A tyrosine on one of the target's helices is the landmark of this site, an aromatic ring among acidic side chains with a hydrophobic loop close by. The target is a Knr4/Smi1-like domain-containing protein from Ruminococcus, possibly just one domain of it, and the binder is a nanobody.

Target sequence: MYNMKERIEHIKAVQDNWMQSEFASPATDSQIEAFEKTANVIIPESYKVFLRLSNGAELFGGDCKLYSADMNVKFRINYDFSNGSVPDELLILGFYNSQHICFDKRYDSFIFYEYEDYDDISEECLMFSDFYEVLDYITDIATT

Starting binder: EVQLVESGGGLVQAGGSLRLSCVASGINVKFDNLAWYRQPPGNERDWVATILWRDTKYADSVKGRFTVSRDNAKNTLYLQMNSLEPEDTATYYCWDRQSKIWGQGTLVTVSS

Numbering is sequential along each chain, with no antibody scheme. All structures and binding changes here are computed by a prediction model, and none is measured.

The tyrosine is target Y137. Binder F31 and W53 pack against it, while binder T50, L52, D55 and K57 lie against target L126 in the loop. Each design is built on the best design so far and compared with it.

## Design 1: positions 31 and 33

Were the binder to take on F to W at position 31 and N to Q at position 33, both in CDR1, the result would be a predicted improvement in binding. W31 keeps the phenylalanine's backbone hydrogen bond to target Y137 and its packing on Y137, D140, I141 and T144. Where N33 only grazed target L126, the longer Q33 packs on it and hydrogen-bonds to its backbone. Binder Y37 and R97 also gain hydrogen bonds, to target E124 and the F112 backbone respectively. The credit cannot be divided, and both swaps carry forward.

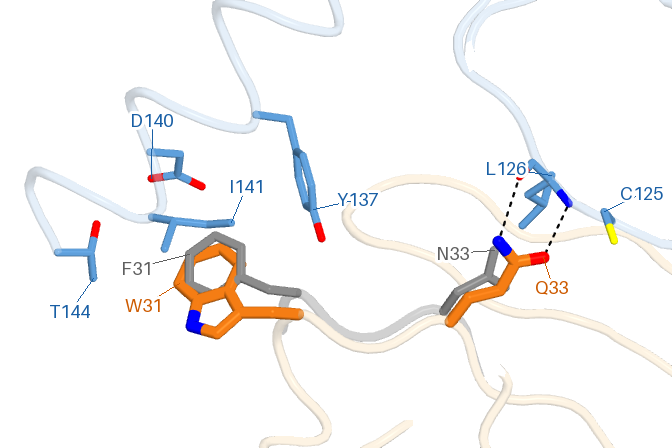
F to W at position 31 and N to Q at position 33 near target L126 and Y137, with old side chains gray, new ones orange and target residues blue. These views use one predicted model apiece and draw its polar contacts as dashes; a bond that most other predictions lack is treated as absent in the text.

## Design 2: positions 51 and 52

For I to V at position 51 with L to R at position 52, in CDR2, predicted binding heads sharply downward. No reliable pose emerges. Binder I51 only brushed target L126, but L52 nestled against L126, F128 and Y137, a greasy patch that probably suits a charged arginine poorly. We drop both swaps.

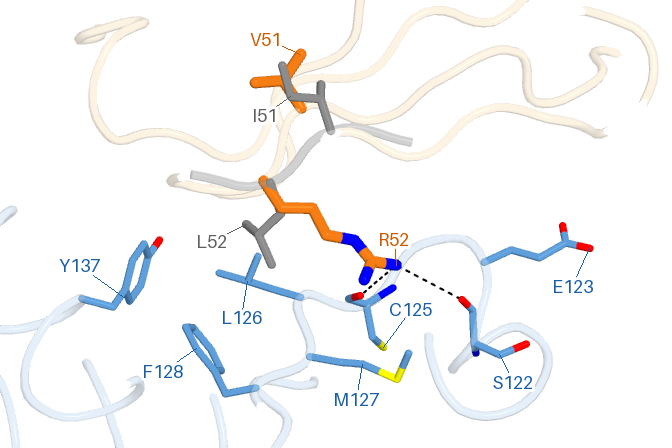
I to V at position 51 and L to R at position 52, near target L126, F128 and Y137.

## Design 3: position 56

T to G at position 56 is predicted to be strongly unfavorable. The model cannot place this binder with confidence, and contacts do not explain why, since T56 hardly meets target L126. Glycine may make CDR2 too flexible. T56 stays.

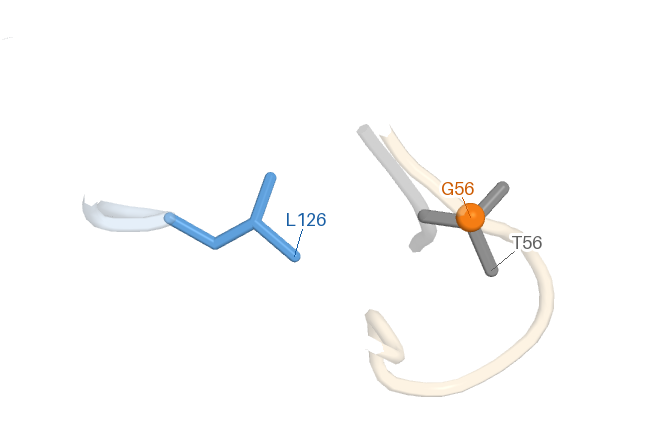
T to G at position 56 beside target L126, laid onto the earlier pose.

## Design 4: positions 54 and 100

With R to H at position 54 and K to R at position 100, the result would be a large predicted loss of binding. The pose becomes uncertain. Binder R54, in CDR2, had no lasting target contact, while K100, in CDR3, packed on target E116 and formed a salt bridge with D117. Arginine preserves that charge, so the cause is unclear. Neither swap is kept.

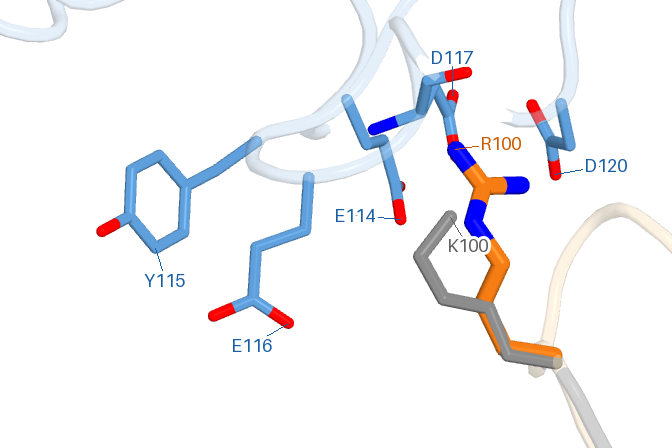
K to R at position 100 near target E116 and D117, laid onto the earlier pose.

## Design 5: positions 52 and 100

Pair L to Y at position 52 with K to R at position 100, and modelled binding falls steeply. Y52 touches the same target residues as the leucine. R100 still bridges to target D117 but packs on Y115 instead of E116, and binder W53 loses its packing on target D140. The bulkier side chains may shift the fit, though we cannot blame either alone. Both are set aside.

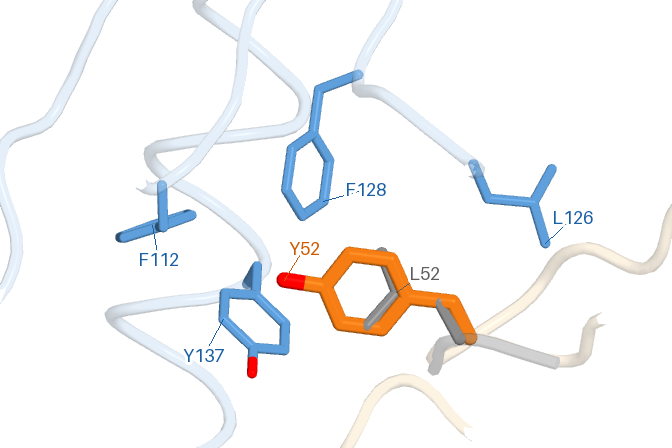
L to Y at position 52 among target F112, L126, F128 and Y137.

## Design 6: position 95

W to R at position 95, in CDR3, is highly unfavorable in the prediction. W95 has no stable target contact in the best design so far, whereas R95 forms a salt bridge with target D120. Binder R97 gains packing on target C125, but W31 loses it on T144. The tryptophan may support the binder's own structure, at a value the new salt bridge cannot repay. We keep W95.

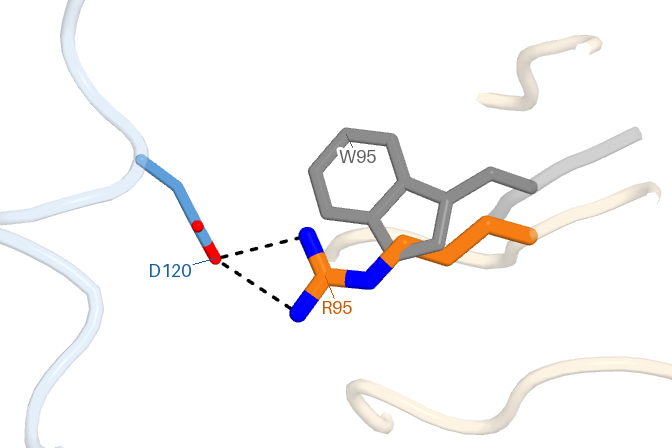
W to R at position 95 beside target D120.

## Design 7: positions 30 and 53

Were the binder to take on K to Q at position 30 and W to T at position 53, we would expect much weaker binding. No trustworthy pose is found. Binder K30 merely skimmed target T144, but W53 covered F128, D136, Y137 and D140 and hydrogen-bonded to D140. Threonine is likely too small for that job, and losing a positive charge may also hurt. Both swaps are discarded.

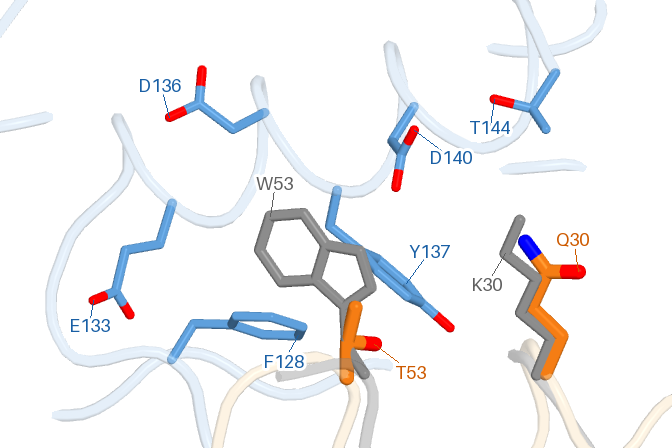
K to Q at position 30 and W to T at position 53 near target Y137, D140 and T144, laid onto the earlier pose.

## Design 8: positions 55 and 100

For D to E at position 55 with K to P at position 100, the predicted direction is sharply downward. D55 packed on target L126, while E55 puts its negative charge near target E133. Proline gives up the salt bridge to target D117. Binder Q33 also loses target L126, and binder Y37 its bond to E124. Both swaps plausibly worsen the electrostatics, and neither is kept.

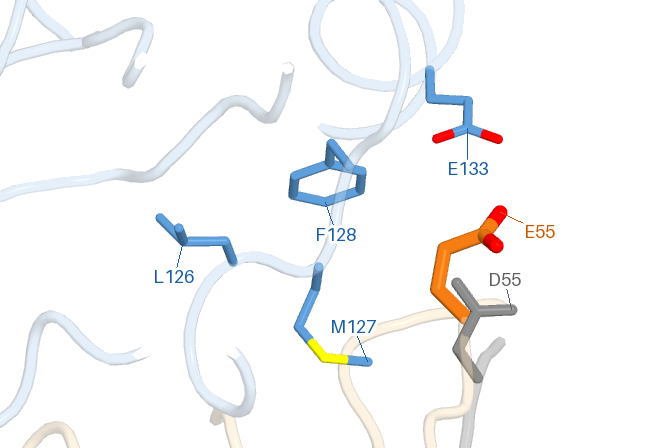
D to E at position 55 near target L126 and E133.

## Design 9: positions 33 and 50

Q to E at position 33 with T to I at position 50 is computed to be very unfavorable. The binder has no dependable pose. Q33 and T50 both packed on target L126, hydrogen-bonding to the backbone of L126 and E124 respectively. Glutamate brings negative charge to an acidic surface, and isoleucine lacks threonine's hydroxyl, so either could be responsible. We drop both.

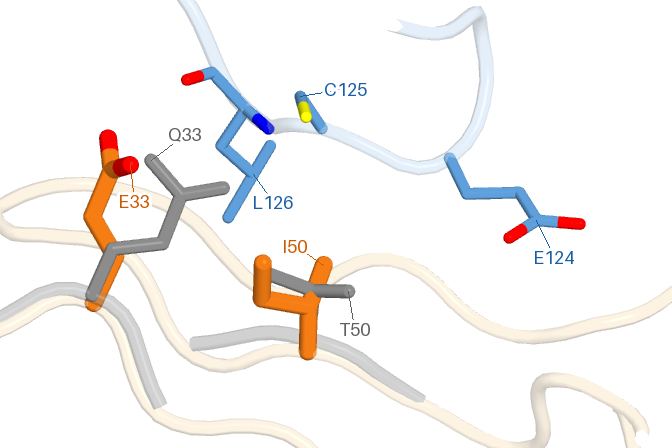
Q to E at position 33 and T to I at position 50 near target E124 and L126, laid onto the earlier pose.

## Design 10: position 97

With R to Y at position 97, in CDR3, the result would be a predicted loss of binding. R97 packed on target I111, hydrogen-bonded to the F112 backbone and formed a salt bridge with D117. Y97 instead rests on target D120 and C125, and binder W53 slips off target F128. The ring's packing apparently cannot replace those polar links, so R97 stays.

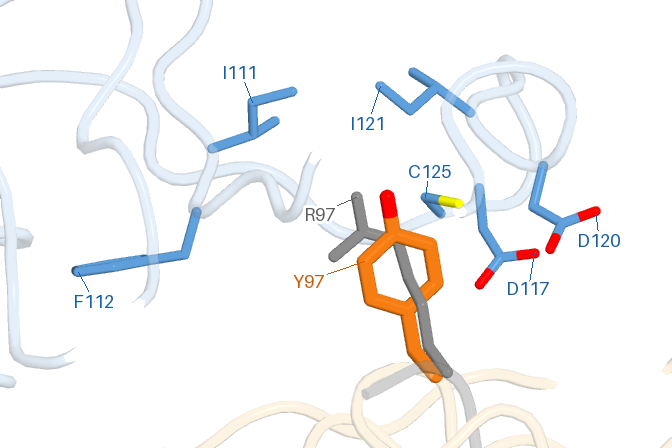
R to Y at position 97 among target I111, F112, D117, D120 and C125.

## Design 11: positions 56 and 57

Combine T to V at position 56 with K to Q at position 57, and predicted binding drops a long way. V56 grazes target L126 as threonine did. K57 packed on L126 and hydrogen-bonded to the target E123 backbone, but Q57 scarcely reaches either. Binder Y37 loses its bond to target E124, though binder R97 gains packing on C125. Lysine's reach and charge may matter, but neither swap is isolated, and neither is kept.

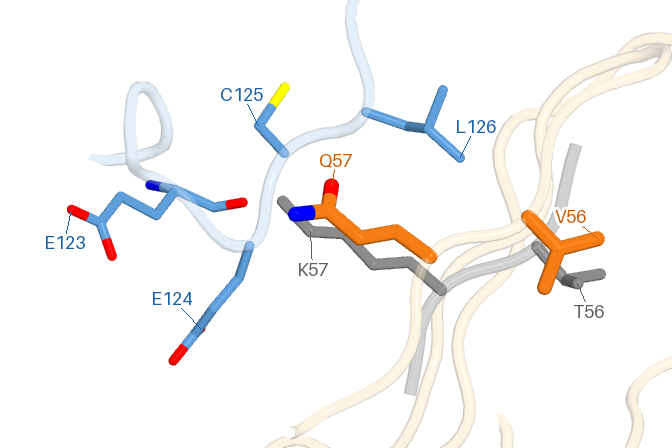
T to V at position 56 and K to Q at position 57 near target E123 and L126.

## Design 12: positions 50 and 51

T to Y at position 50 with I to R at position 51 is strongly unfavorable in the model. No convincing pose remains. Tyrosine may crowd the spot where T50 met the target E124 backbone. Position 51 usually faces a nanobody's core, where arginine would fit badly. Both swaps are dropped.

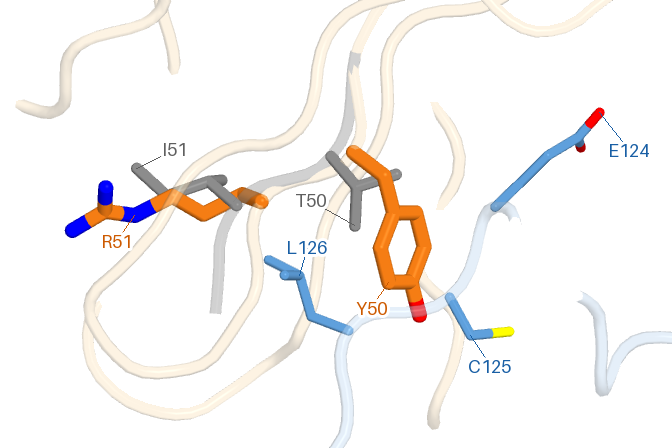
T to Y at position 50 and I to R at position 51 near target E124 and L126, laid onto the earlier pose.

## Design 13: positions 33 and 57

Were the binder to take on Q to W at position 33 and K to H at position 57, predicted binding would be far weaker. The placement is uncertain. Both original side chains are slender and flexible, and both packed on target L126. Rigid rings may be unable to reproduce their hydrogen bonds to the target backbone. We keep Q33 and K57.

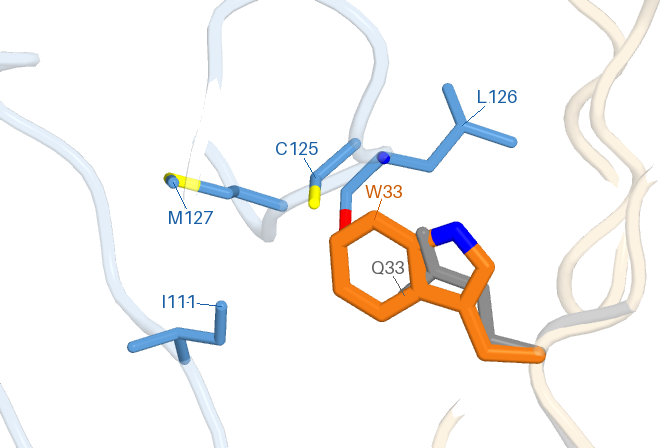
Q to W at position 33 near target C125, L126 and M127, laid onto the earlier pose.

## Design 14: positions 50 and 97

For T to I at position 50 with R to K at position 97, computed binding points steeply downward. The model settles on no clear pose. Lysine keeps the charge but lacks arginine's broad hydrogen-bonding head, which may matter near target F112 and D117. Isoleucine at 50, also present in design 9, is just as much a suspect. Neither carries forward.

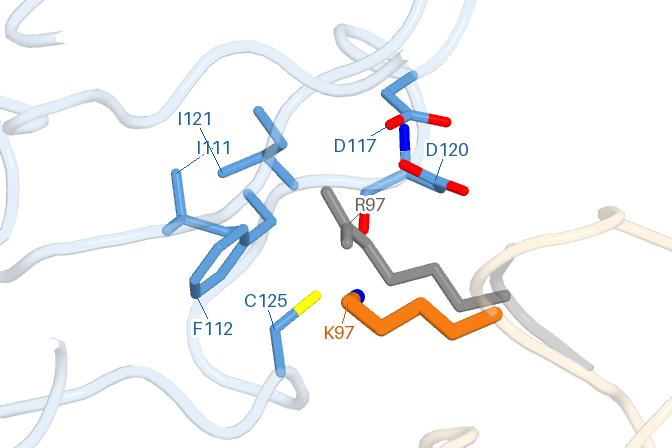
R to K at position 97 near target I111, F112 and D117, laid onto the earlier pose.

## Design 15: position 53

W to V at position 53 is predicted to be highly unfavorable. With no credible pose after this single swap, we can read the tryptophan as important in itself. Valine presumably can neither span target F128 and Y137 nor offer a side-chain hydrogen bond to D140. W53 stays.

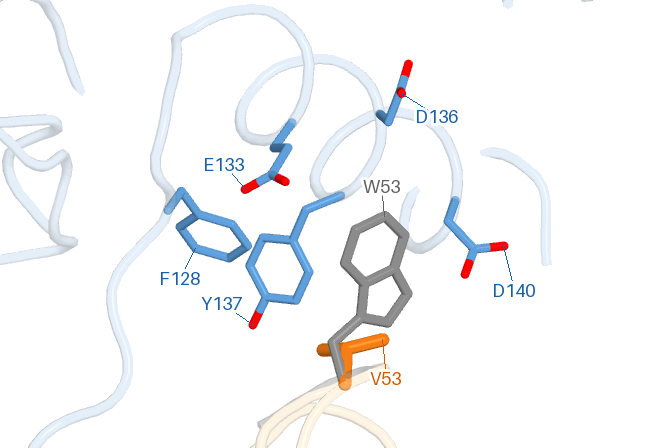
W to V at position 53 near target F128, Y137 and D140, laid onto the earlier pose.

## Design 16: positions 30 and 55

With K to R at position 30 and D to N at position 55, the result would be a predicted gain in binding. R30 lightly touches target D140 as well as T144. Where D55 packed on target L126, neutral N55 hydrogen-bonds to E133 and the M127 backbone. Binder T50 and L52 gain packing on target M127 and binder W53 on E133, while Q33 and T50 leave target L126. Trading an acid for a hydrogen-bond donor is an attractive explanation, though R30 may contribute. Both swaps carry forward.

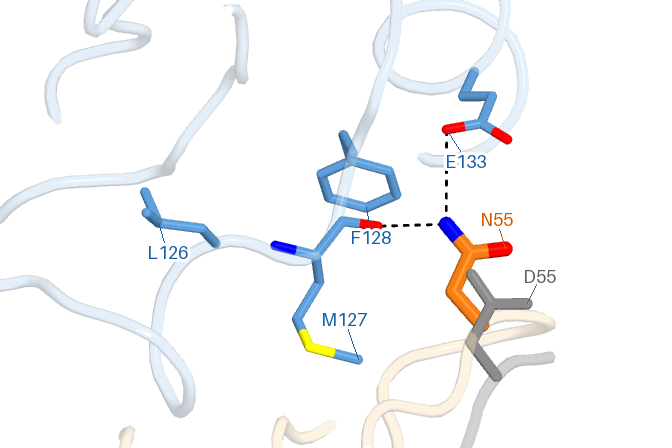
D to N at position 55 near target L126, M127 and E133.

## Design 17: position 28

For N to P at position 28, in CDR1, the predicted direction is upward. Neither residue holds a target contact, and binder W53 loses packing on target F128 and E133, so the contacts at the swap offer no explanation. Proline may stiffen the loop bearing R30 and W31, both of which now bond to target D140. P28 joins the best design so far.

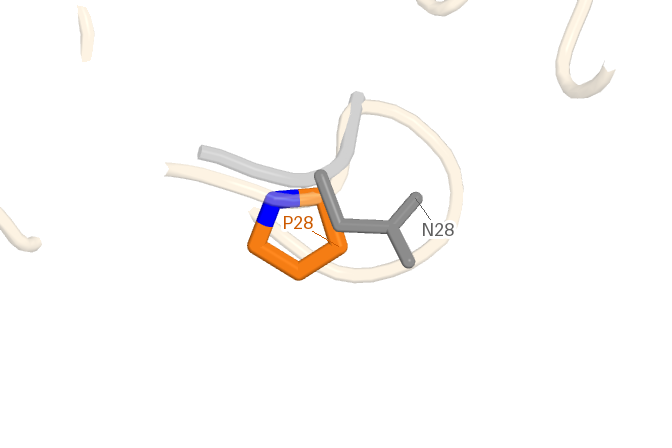
N to P at position 28, with no target residue close enough to draw.

## Design 18: positions 30 and 56

R to Y at position 30 with T to A at position 56 is very unfavorable in the prediction. R30 formed a salt bridge with target D140 and packed on T144, whereas Y30 only brushes D140. Binder W31 loses its hydrogen bond to D140 too. A56, like threonine, skims target M127. New packing by binder Q33 on M127 and W53 on F128 and E133 does not compensate. The lost charge is a likely cause, although A56 may share the blame. Neither is kept.

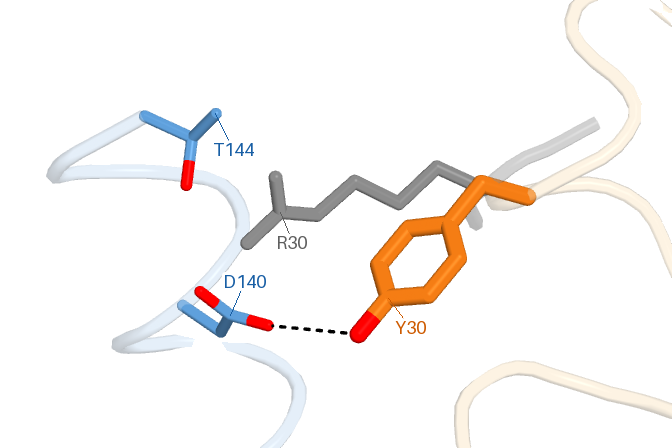
R to Y at position 30 near target D140 and T144.

## What this target wants

Design 17 is the best overall, with a confidently modelled interface and predicted binding far better than the start. It carries P28, R30, W31, Q33 and N55.

Final binder: EVQLVESGGGLVQAGGSLRLSCVASGIPVRWDQLAWYRQPPGNERDWVATILWRNTKYADSVKGRFTVSRDNAKNTLYLQMNSLEPEDTATYYCWDRQSKIWGQGTLVTVSS

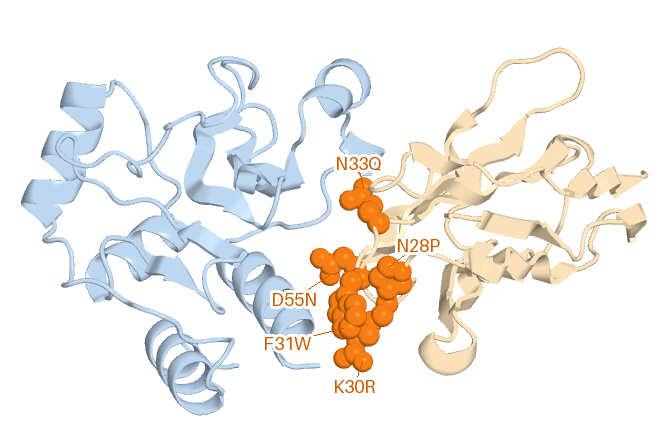
The whole final complex, with the target pale blue, the binder pale orange and side chains that differ from the start as orange spheres.

The predictions favor large aromatics that can donate hydrogen bonds, binder W31 and W53, against target Y137 and D140, with a compact hydrophobic L52 against M127, F128 and Y137. Along the target backbone from E123 to M127, they favor hydrogen-bonding side chains: binder Q33, T50, N55 and K57. The target's acids are best met by positive charge, with binder R30 at D140 and binder R97 and K100 at D117, or by the neutral N55 at E133. Binder P28, T56 and W95 appear to help with little direct contact.

The predictions argue against shrinking W53, putting glycine at 56 or trading W95 for a salt bridge. More tentatively, since these swaps came in pairs, they discourage acids at 33 and 55, bulkier residues at 50 and 52, and removing the positive charges that face this acidic surface.